# Mutating a minibinder against a dehydratase medium subunit

The binder covers a mixed surface on the dehydratase medium subunit from Bacillota: a glutamate-rich helix end, the loop after it, a proline-containing N-terminal stretch, and a patch of nonpolar and basic side chains.

Target sequence: MHASFDAPKPEIKVFHVRNAVPKDVITEILLGIEEEGLPYSVEEKDPDTALYLAYQAAEASHLGVGIGIDSSEIVLHHIKLKEDEPLFSISAQNTEENYRSIGANAARVIKRMPFKAL

Starting binder, 90 residues: MSERERERLRRALEYGRELARRAREVARANGFSDEEIEFLVAALLFSYFALVPYLGGDPVPRFSPSFFTPKQLKRMARVHKRDVEEAARQ

Modelled complex:
Amino acid sequence: MHASFDAPKPEIKVFHVRNAVPKDVITEILLGIEEEGLPYSVEEKDPDTALYLAYQAAEASHLGVGIGIDSSEIVLHHIKLKEDEPLFSISAQNTEENYRSIGANAARVIKRMPFKAL
Amino acid sequence: MSERERERLRRALEYGRELARRAREVARANGFSDEEIEFLVAALLFSYFALVPYLGGDPVPRFSPSFFTPKQLKRMARVHKRDVEEAARQ
Repeated sequence: MHASFDAPKPEIKVFHVRNAVPKDVITEILLGIEEEGLPYSVEEKDPDTALYLAYQAAEASHLGVGIGIDSSEIVLHHIKLKEDEPLFSISAQNTEENYRSIGANAARVIKRMPFKAL
Repeated sequence: MSERERERLRRALEYGRELARRAREVARANGFSDEEIEFLVAALLFSYFALVPYLGGDPVPRFSPSFFTPKQLKRMARVHKRDVEEAARQ
């Protein structure tokens, strides 16, 4: 086995359950992050709760910020919070504005900017 | 401010100037207006300096205009302009 020493990219991580939400939902969340100007990556996951996935994404992120998505909820988390106390949790059935805003808020955690209302 | 913190800030500022130069090059190559370039550079610098604490103590960054497509860079400029204008109206 060959070990990699590539330096990690500072990315907000977005984990989503396979087929849990329409692709457009994920796209809107990502546009929120993009508009705030921070890098991100997206990974499809086996079924689990949005809360668990968000915390795992935050752990995997060198920025300590993760979003988790299941069929019921979208969760924004931070590695320094208690696992069951995320920054934000919203229904997966929501408005385009709220999808965009929770994505933007993931970046605003890092940028130390006021959060957009959800 | 400690000597280590001062040196880190110096290196971050040096990279910020290079980031601005690269951003202007990319924007001009993709036909951005002067206004779009101004706000793009401001947006990227804001994001870069927000990332500095997370770069492992080394300001040699893994943050550049190449992280984004030209369409994303234009959107970033537009959003930043809106944020600046909104702040000015308070």

Every structure and binding outcome here is a computed prediction, with no measurement behind it. Each design is made from and compared with the template, the best design so far.

## Design 1: phenylalanine 46 to aspartate, tyrosine 54 to tryptophan, valine 79 to histidine

How do these mutations alter the interaction with the target?

Prediction: They leave it essentially unaltered, and the template stays. Binder position 46 loses its packing against target Lys111 and Met113, and Trp54 keeps target Ile110 but loses Leu63. New hydrogen bonds from His79 to target Glu35 and Glu36 may compensate.

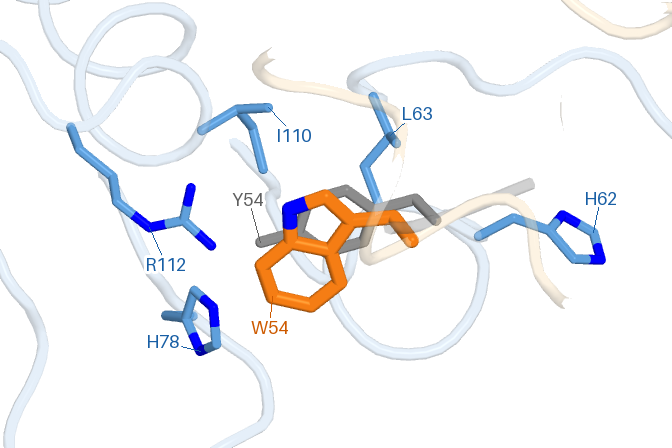
Tyrosine 54 to tryptophan near target Leu63 and Ile110, with the old side chain gray, the new one orange and target residues blue. Dashes in these pictures mark polar contacts in a single prediction; the description keeps to bonds found in a majority of the models.

## Design 2: alanine 50 to glutamine, glutamine 72 to isoleucine, arginine 82 to aspartate

After these mutations, does the binder bind more or less avidly?

Prediction: Far less avidly, with no reliable bound structure. Gln50 may crowd target Ile110 and Lys111, where alanine fits, and isoleucine cannot reproduce Gln72's hydrogen bond to target Glu34. No single mutation can be blamed.

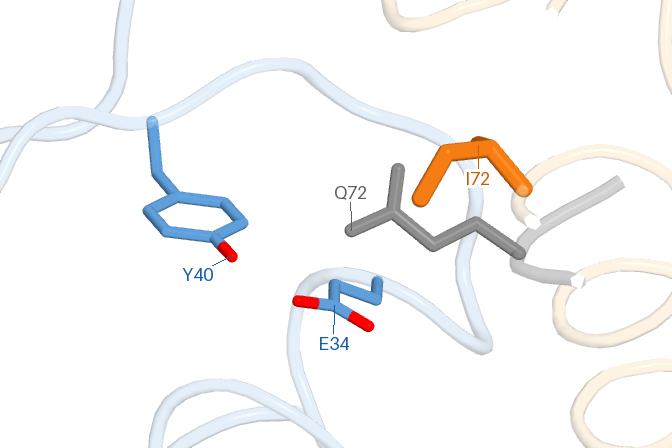
Glutamine 72 to isoleucine, overlaid on the template pose near target Glu34 and Tyr40.

## Design 3: arginine 75 to lysine

Does this mutation reduce affinity for the target?

Prediction: Yes, affinity seems to fall sharply, and the binder's placement becomes uncertain. Arg75, in binder helix 3, lies against target Glu35. Lysine keeps the charge, so arginine's reach or flat guanidinium group probably matters.

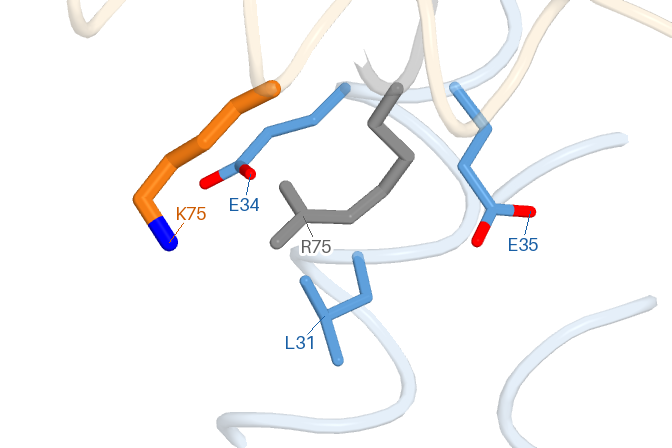
Arginine 75 to lysine, overlaid on the template pose near target Leu31, Glu34 and Glu35.

## Design 4: methionine 76 to isoleucine

In terms of binding, is this an improvement or a regression?

Prediction: A large improvement, and this design becomes the template. In binder helix 3, Met76 rests on target Gly37, while Ile76 touches Glu35 as well. The stiffer, branched side chain may fit this helix end more snugly.

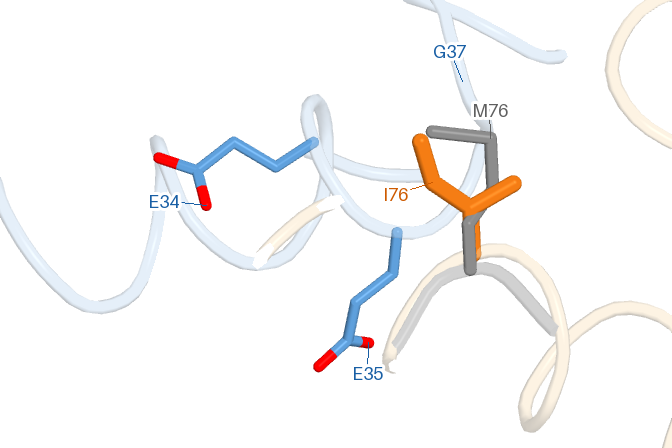
Methionine 76 to isoleucine beside target Glu34, Glu35 and Gly37.

## Design 5: alanine 50 to isoleucine, leucine 55 to phenylalanine, arginine 62 to lysine

What do these mutations do to the interaction?

Prediction: It is greatly diminished. Ile50 keeps alanine's partners, and Phe55 extends from target Pro10 to Pro8 and His62. However, binder positions 62 and 47 lose hydrogen bonds to the target backbone at Pro8 and Glu36, respectively, which may outweigh the added contacts.

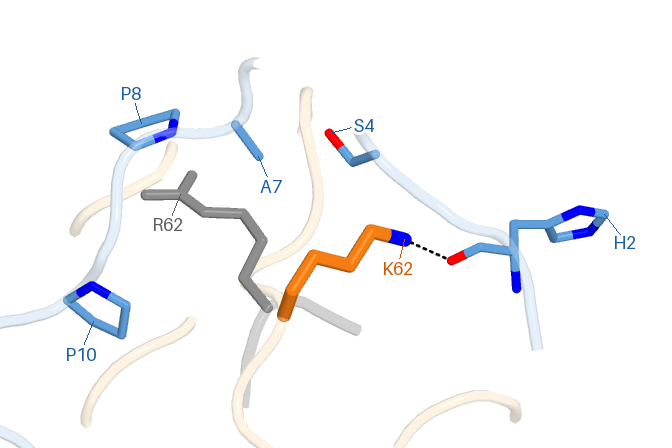
Arginine 62 to lysine near target Ala7, Pro8 and Pro10.

## Design 6: glycine 16 to alanine

Does this design bind more or less avidly?

Prediction: Probably less avidly. Neither residue, in binder helix 1, holds a contact with the target. Binder Asp83 newly touches target Met113, but the contacts do not explain a decline.

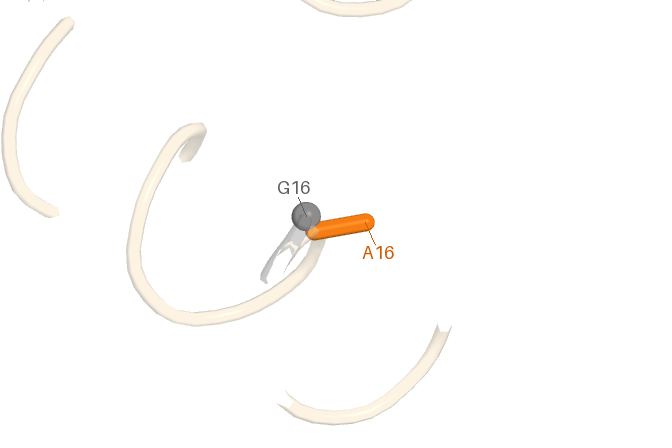
Glycine 16 to alanine, with no target residue nearby.

## Design 7: arginine 75 to phenylalanine

Does this mutation lower affinity?

Prediction: Yes, steeply, and no dependable pose emerges. In the current template, Arg75 lies against target Leu31 and Glu35 and forms a salt bridge with Glu34. An aromatic ring could offer packing but cannot pair with that charge.

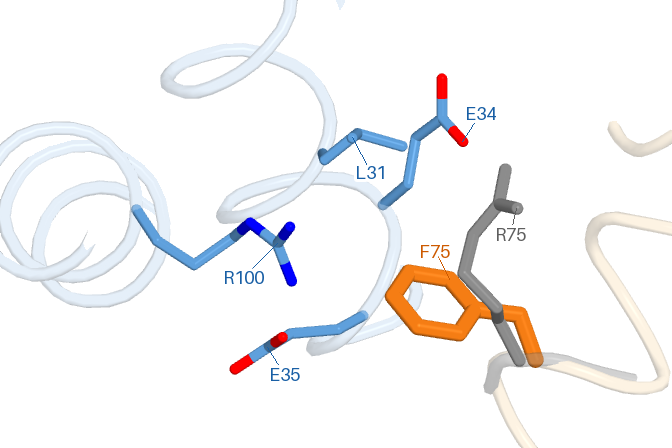
Arginine 75 to phenylalanine near target Leu31, Glu34 and Glu35.

## Design 8: phenylalanine 68 to glutamine, arginine 75 to leucine, aspartate 83 to serine

Does binding improve or regress against the template?

Prediction: It regresses severely, leaving the bound arrangement unclear. In the template, Phe68 covers target Gly37 and Leu38, while Arg75 and Asp83 form salt bridges with target Glu34 and Arg108, respectively. Designs 3 and 7 suggest that losing Arg75 could suffice, though the other mutations may contribute.

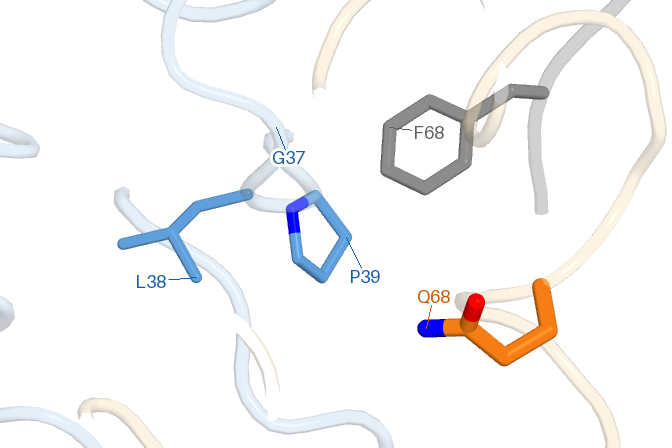
Phenylalanine 68 to glutamine, overlaid on the template pose near target Gly37, Leu38 and Pro39.

## Design 9: phenylalanine 46 to histidine, lysine 71 to glutamate, valine 79 to alanine

How do these mutations change the interaction?

Prediction: It is enhanced, and all three enter the template. His46 still touches target Lys111 and Met113 and adds a hydrogen bond to the Lys111 backbone. Ala79 stays against target Glu35, which loses binder Arg75 but gains a salt bridge with binder Arg82. Position 71 makes no lasting contact. Either new polar link could help.

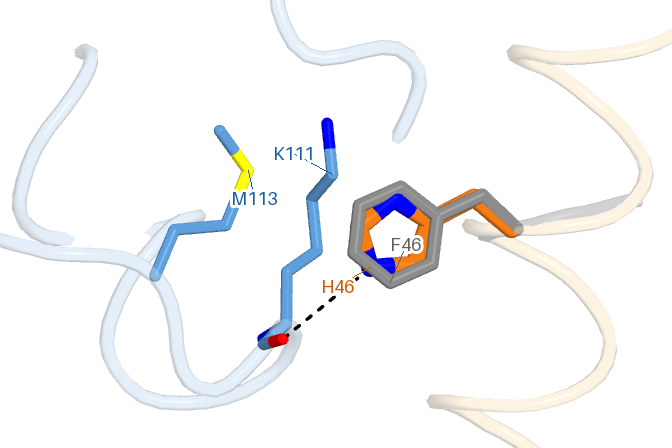
Phenylalanine 46 to histidine beside target Lys111 and Met113.

## Design 10: histidine 46 to tryptophan, serine 47 to valine, arginine 62 to phenylalanine

Is binding more or less avid after these mutations?

Prediction: Less avid, it seems. Trp46 preserves histidine's contacts, and position 62 trades target Ala7 for Pro10. Val47 offers only nonpolar contact where serine's hydroxyl bonds to the backbone of target Glu36 and Gly37, a plausible cost.

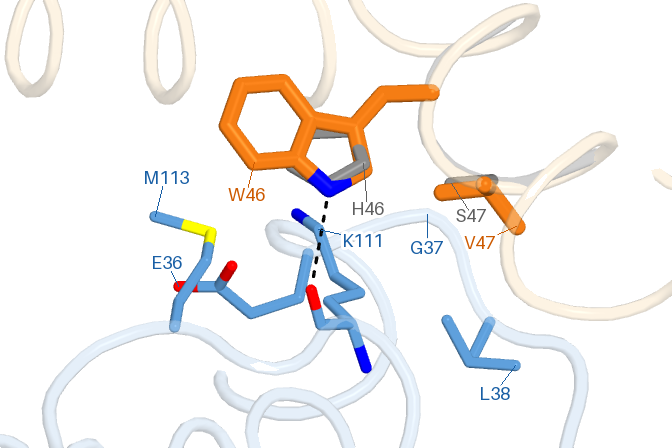
Serine 47 to valine and histidine 46 to tryptophan near target Glu36, Gly37 and Lys111.

## Design 11: aspartate 34 to glutamate

Does this mutation reduce the binder's affinity?

Prediction: No, affinity seems steady, and the template stays. This position in binder helix 2 keeps its charge and has no persistent target contact either way.

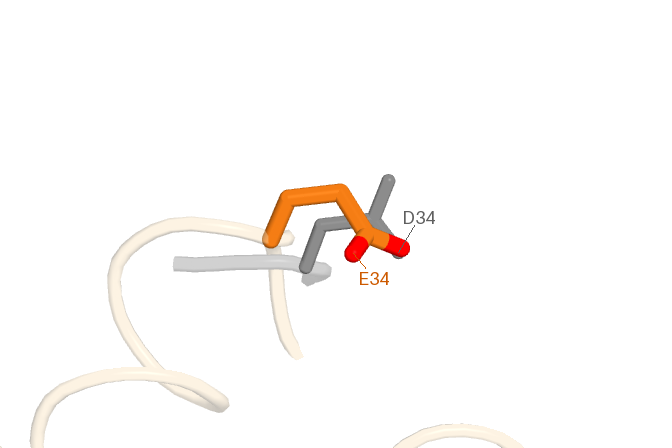
Binder aspartate 34 to glutamate, with no target residue close enough to draw.

## Design 12: aspartate 58 to tryptophan, valine 60 to tyrosine, glutamine 72 to lysine

For binding, is this design an improvement or a regression?

Prediction: A regression. In the binder loop, Trp58 gains contacts along target Phe5 and Ala7 through Pro10, while Tyr60 gains none. Lys72 lacks glutamine's hydrogen bond to target Glu34, and binder Ser47 loses its bond to target Gly37. These losses may outweigh the extra packing.

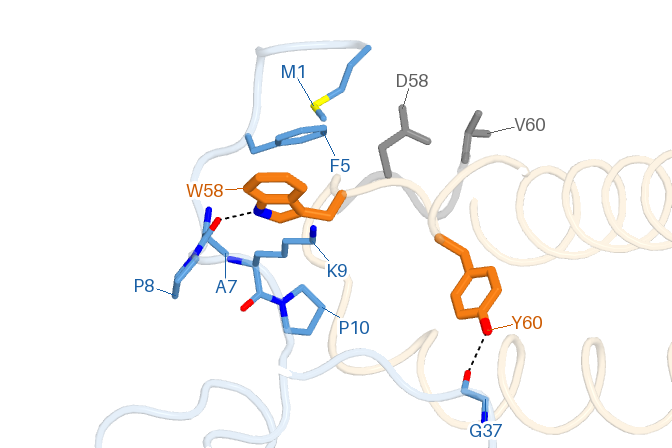
Aspartate 58 to tryptophan and valine 60 to tyrosine near target Phe5 and Pro8, with the template overlaid on the new pose.

## Design 13: alanine 50 to tryptophan, leucine 51 to tryptophan, isoleucine 76 to tyrosine

How is the interaction altered by these mutations?

Prediction: It is greatly diminished, and the binder cannot be placed with confidence. In the template, Ala50 meets target Ile110 and Lys111; Leu51 meets target Pro10, Leu38 and Leu63; and Ile76 meets target Glu35 and Gly37. Large rings probably overfill at least one site.

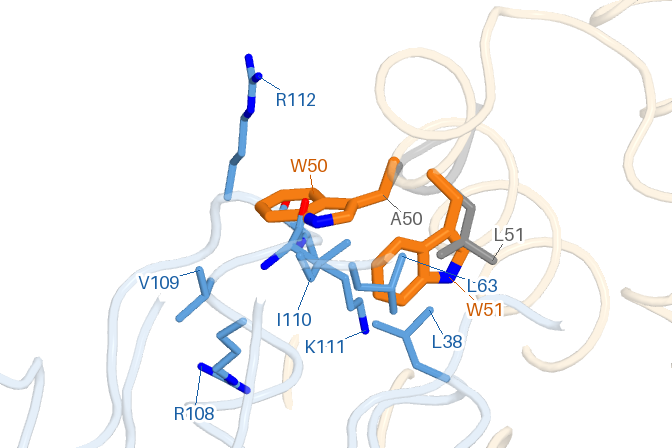
Leucine 51 and alanine 50 to tryptophan, overlaid on the template pose near target Leu38, Leu63 and Ile110.

## Design 14: aspartate 83 to glutamate

After this mutation, does the binder hold on more or less avidly?

Prediction: Apparently neither, so the template stays. Glu83 keeps the salt bridge to target Arg108, avoids the like charge of Glu36 and touches Met113. The loss of binder His46's hydrogen bond, and of Ile76's contact with target Glu35, may cancel those gains.

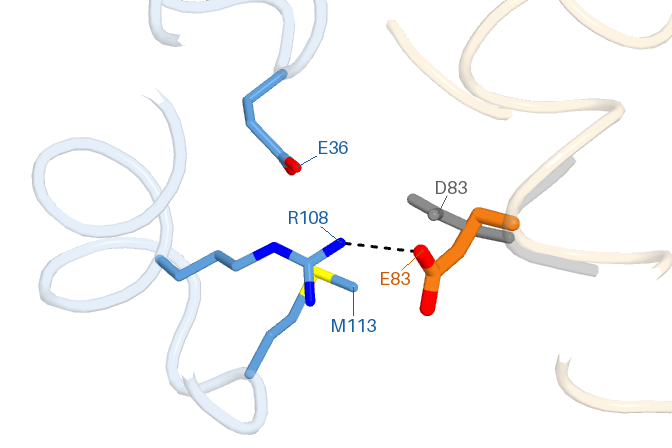
Aspartate 83 to glutamate near target Glu36, Arg108 and Met113.

## Design 15: aspartate 34 to glutamate, histidine 46 to phenylalanine, proline 59 to glutamate

Do these mutations reduce affinity?

Prediction: No, affinity seems to rise greatly, and this becomes the template. Phe46 gives up histidine's hydrogen bond but stays against target Lys111 and Met113. Glu59 grazes target His2, and binder Glu34, neutral alone, makes no stable contact. Elsewhere some packing is lost, but binder Tyr54 gains hydrogen bonds to target His78 and the Leu63 backbone, and binder Leu55 reaches target His62. Removing the loop proline may let helix 2 resettle, though no design isolates that mutation.

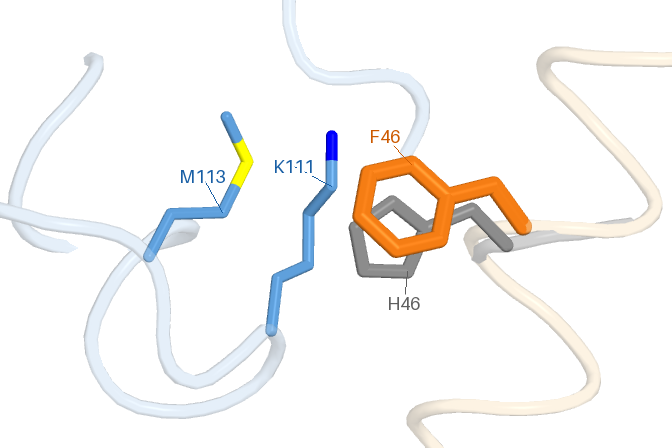
Histidine 46 to phenylalanine beside target Lys111 and Met113.

## Design 16: arginine 75 to asparagine, isoleucine 76 to asparagine, arginine 82 to lysine

Is this an improvement or a regression in binding?

Prediction: A large regression, without a trustworthy pose. In the template, Arg75 and Arg82 pair with target Glu34 and Glu35, and Ile76 rests on target Glu34 and Gly37. Short, neutral, polar asparagine probably replaces neither Arg75's salt bridge nor Ile76's packing.

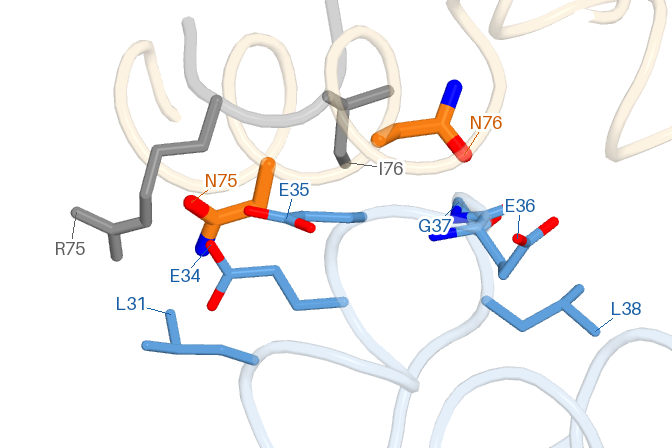
Arginine 75 and isoleucine 76 to asparagine, overlaid on the template pose near target Glu34, Glu35 and Gly37.

## What this target wants from a binder

Design 15 is the best overall and is predicted to bind far better than the start. It carries Glu34, Glu59, Glu71, Ile76 and Ala79, with position 46 back at phenylalanine.

Final sequence: MSERERERLRRALEYGRELARRAREVARANGFSEEEIEFLVAALLFSYFALVPYLGGDEVPRFSPSFFTPEQLKRIARAHKRDVEEAARQ

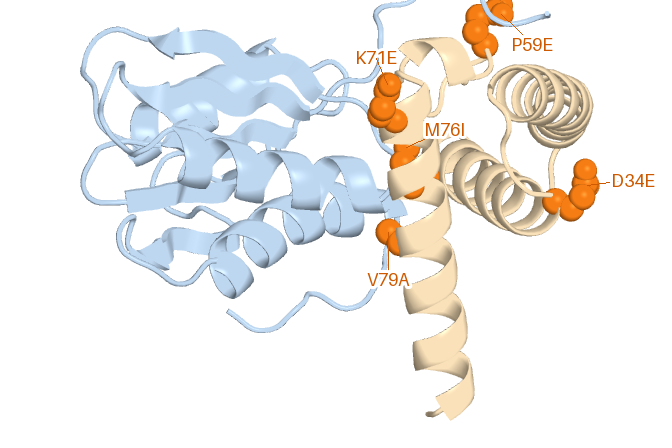
The final complex, with the target pale blue, the binder pale orange and side chains that differ from the start as orange spheres.

Against the target's acidic helix, the predictions favor arginine at binder position 75 and isoleucine at 76, both supported by single mutations. Evidence for hydrogen-bonding Gln72, small Ala79 and basic Arg82 comes only from combinations. Position 83 accepts either acidic residue.

In binder helix 2, they more tentatively favor a ring at 46, serine at 47 to bond the target backbone, a small residue at 50, leucines at 51 and 55, and tyrosine at 54 for both packing and hydrogen bonds. Binder Arg62 bonds to the target's N-terminal backbone, while Phe67 and Phe68 cover the area around target Pro39.

The predictions argue against replacing Arg75, even with lysine, against crowding close-packed sites with large rings, and against adding bulk at the expense of hydrogen bonds.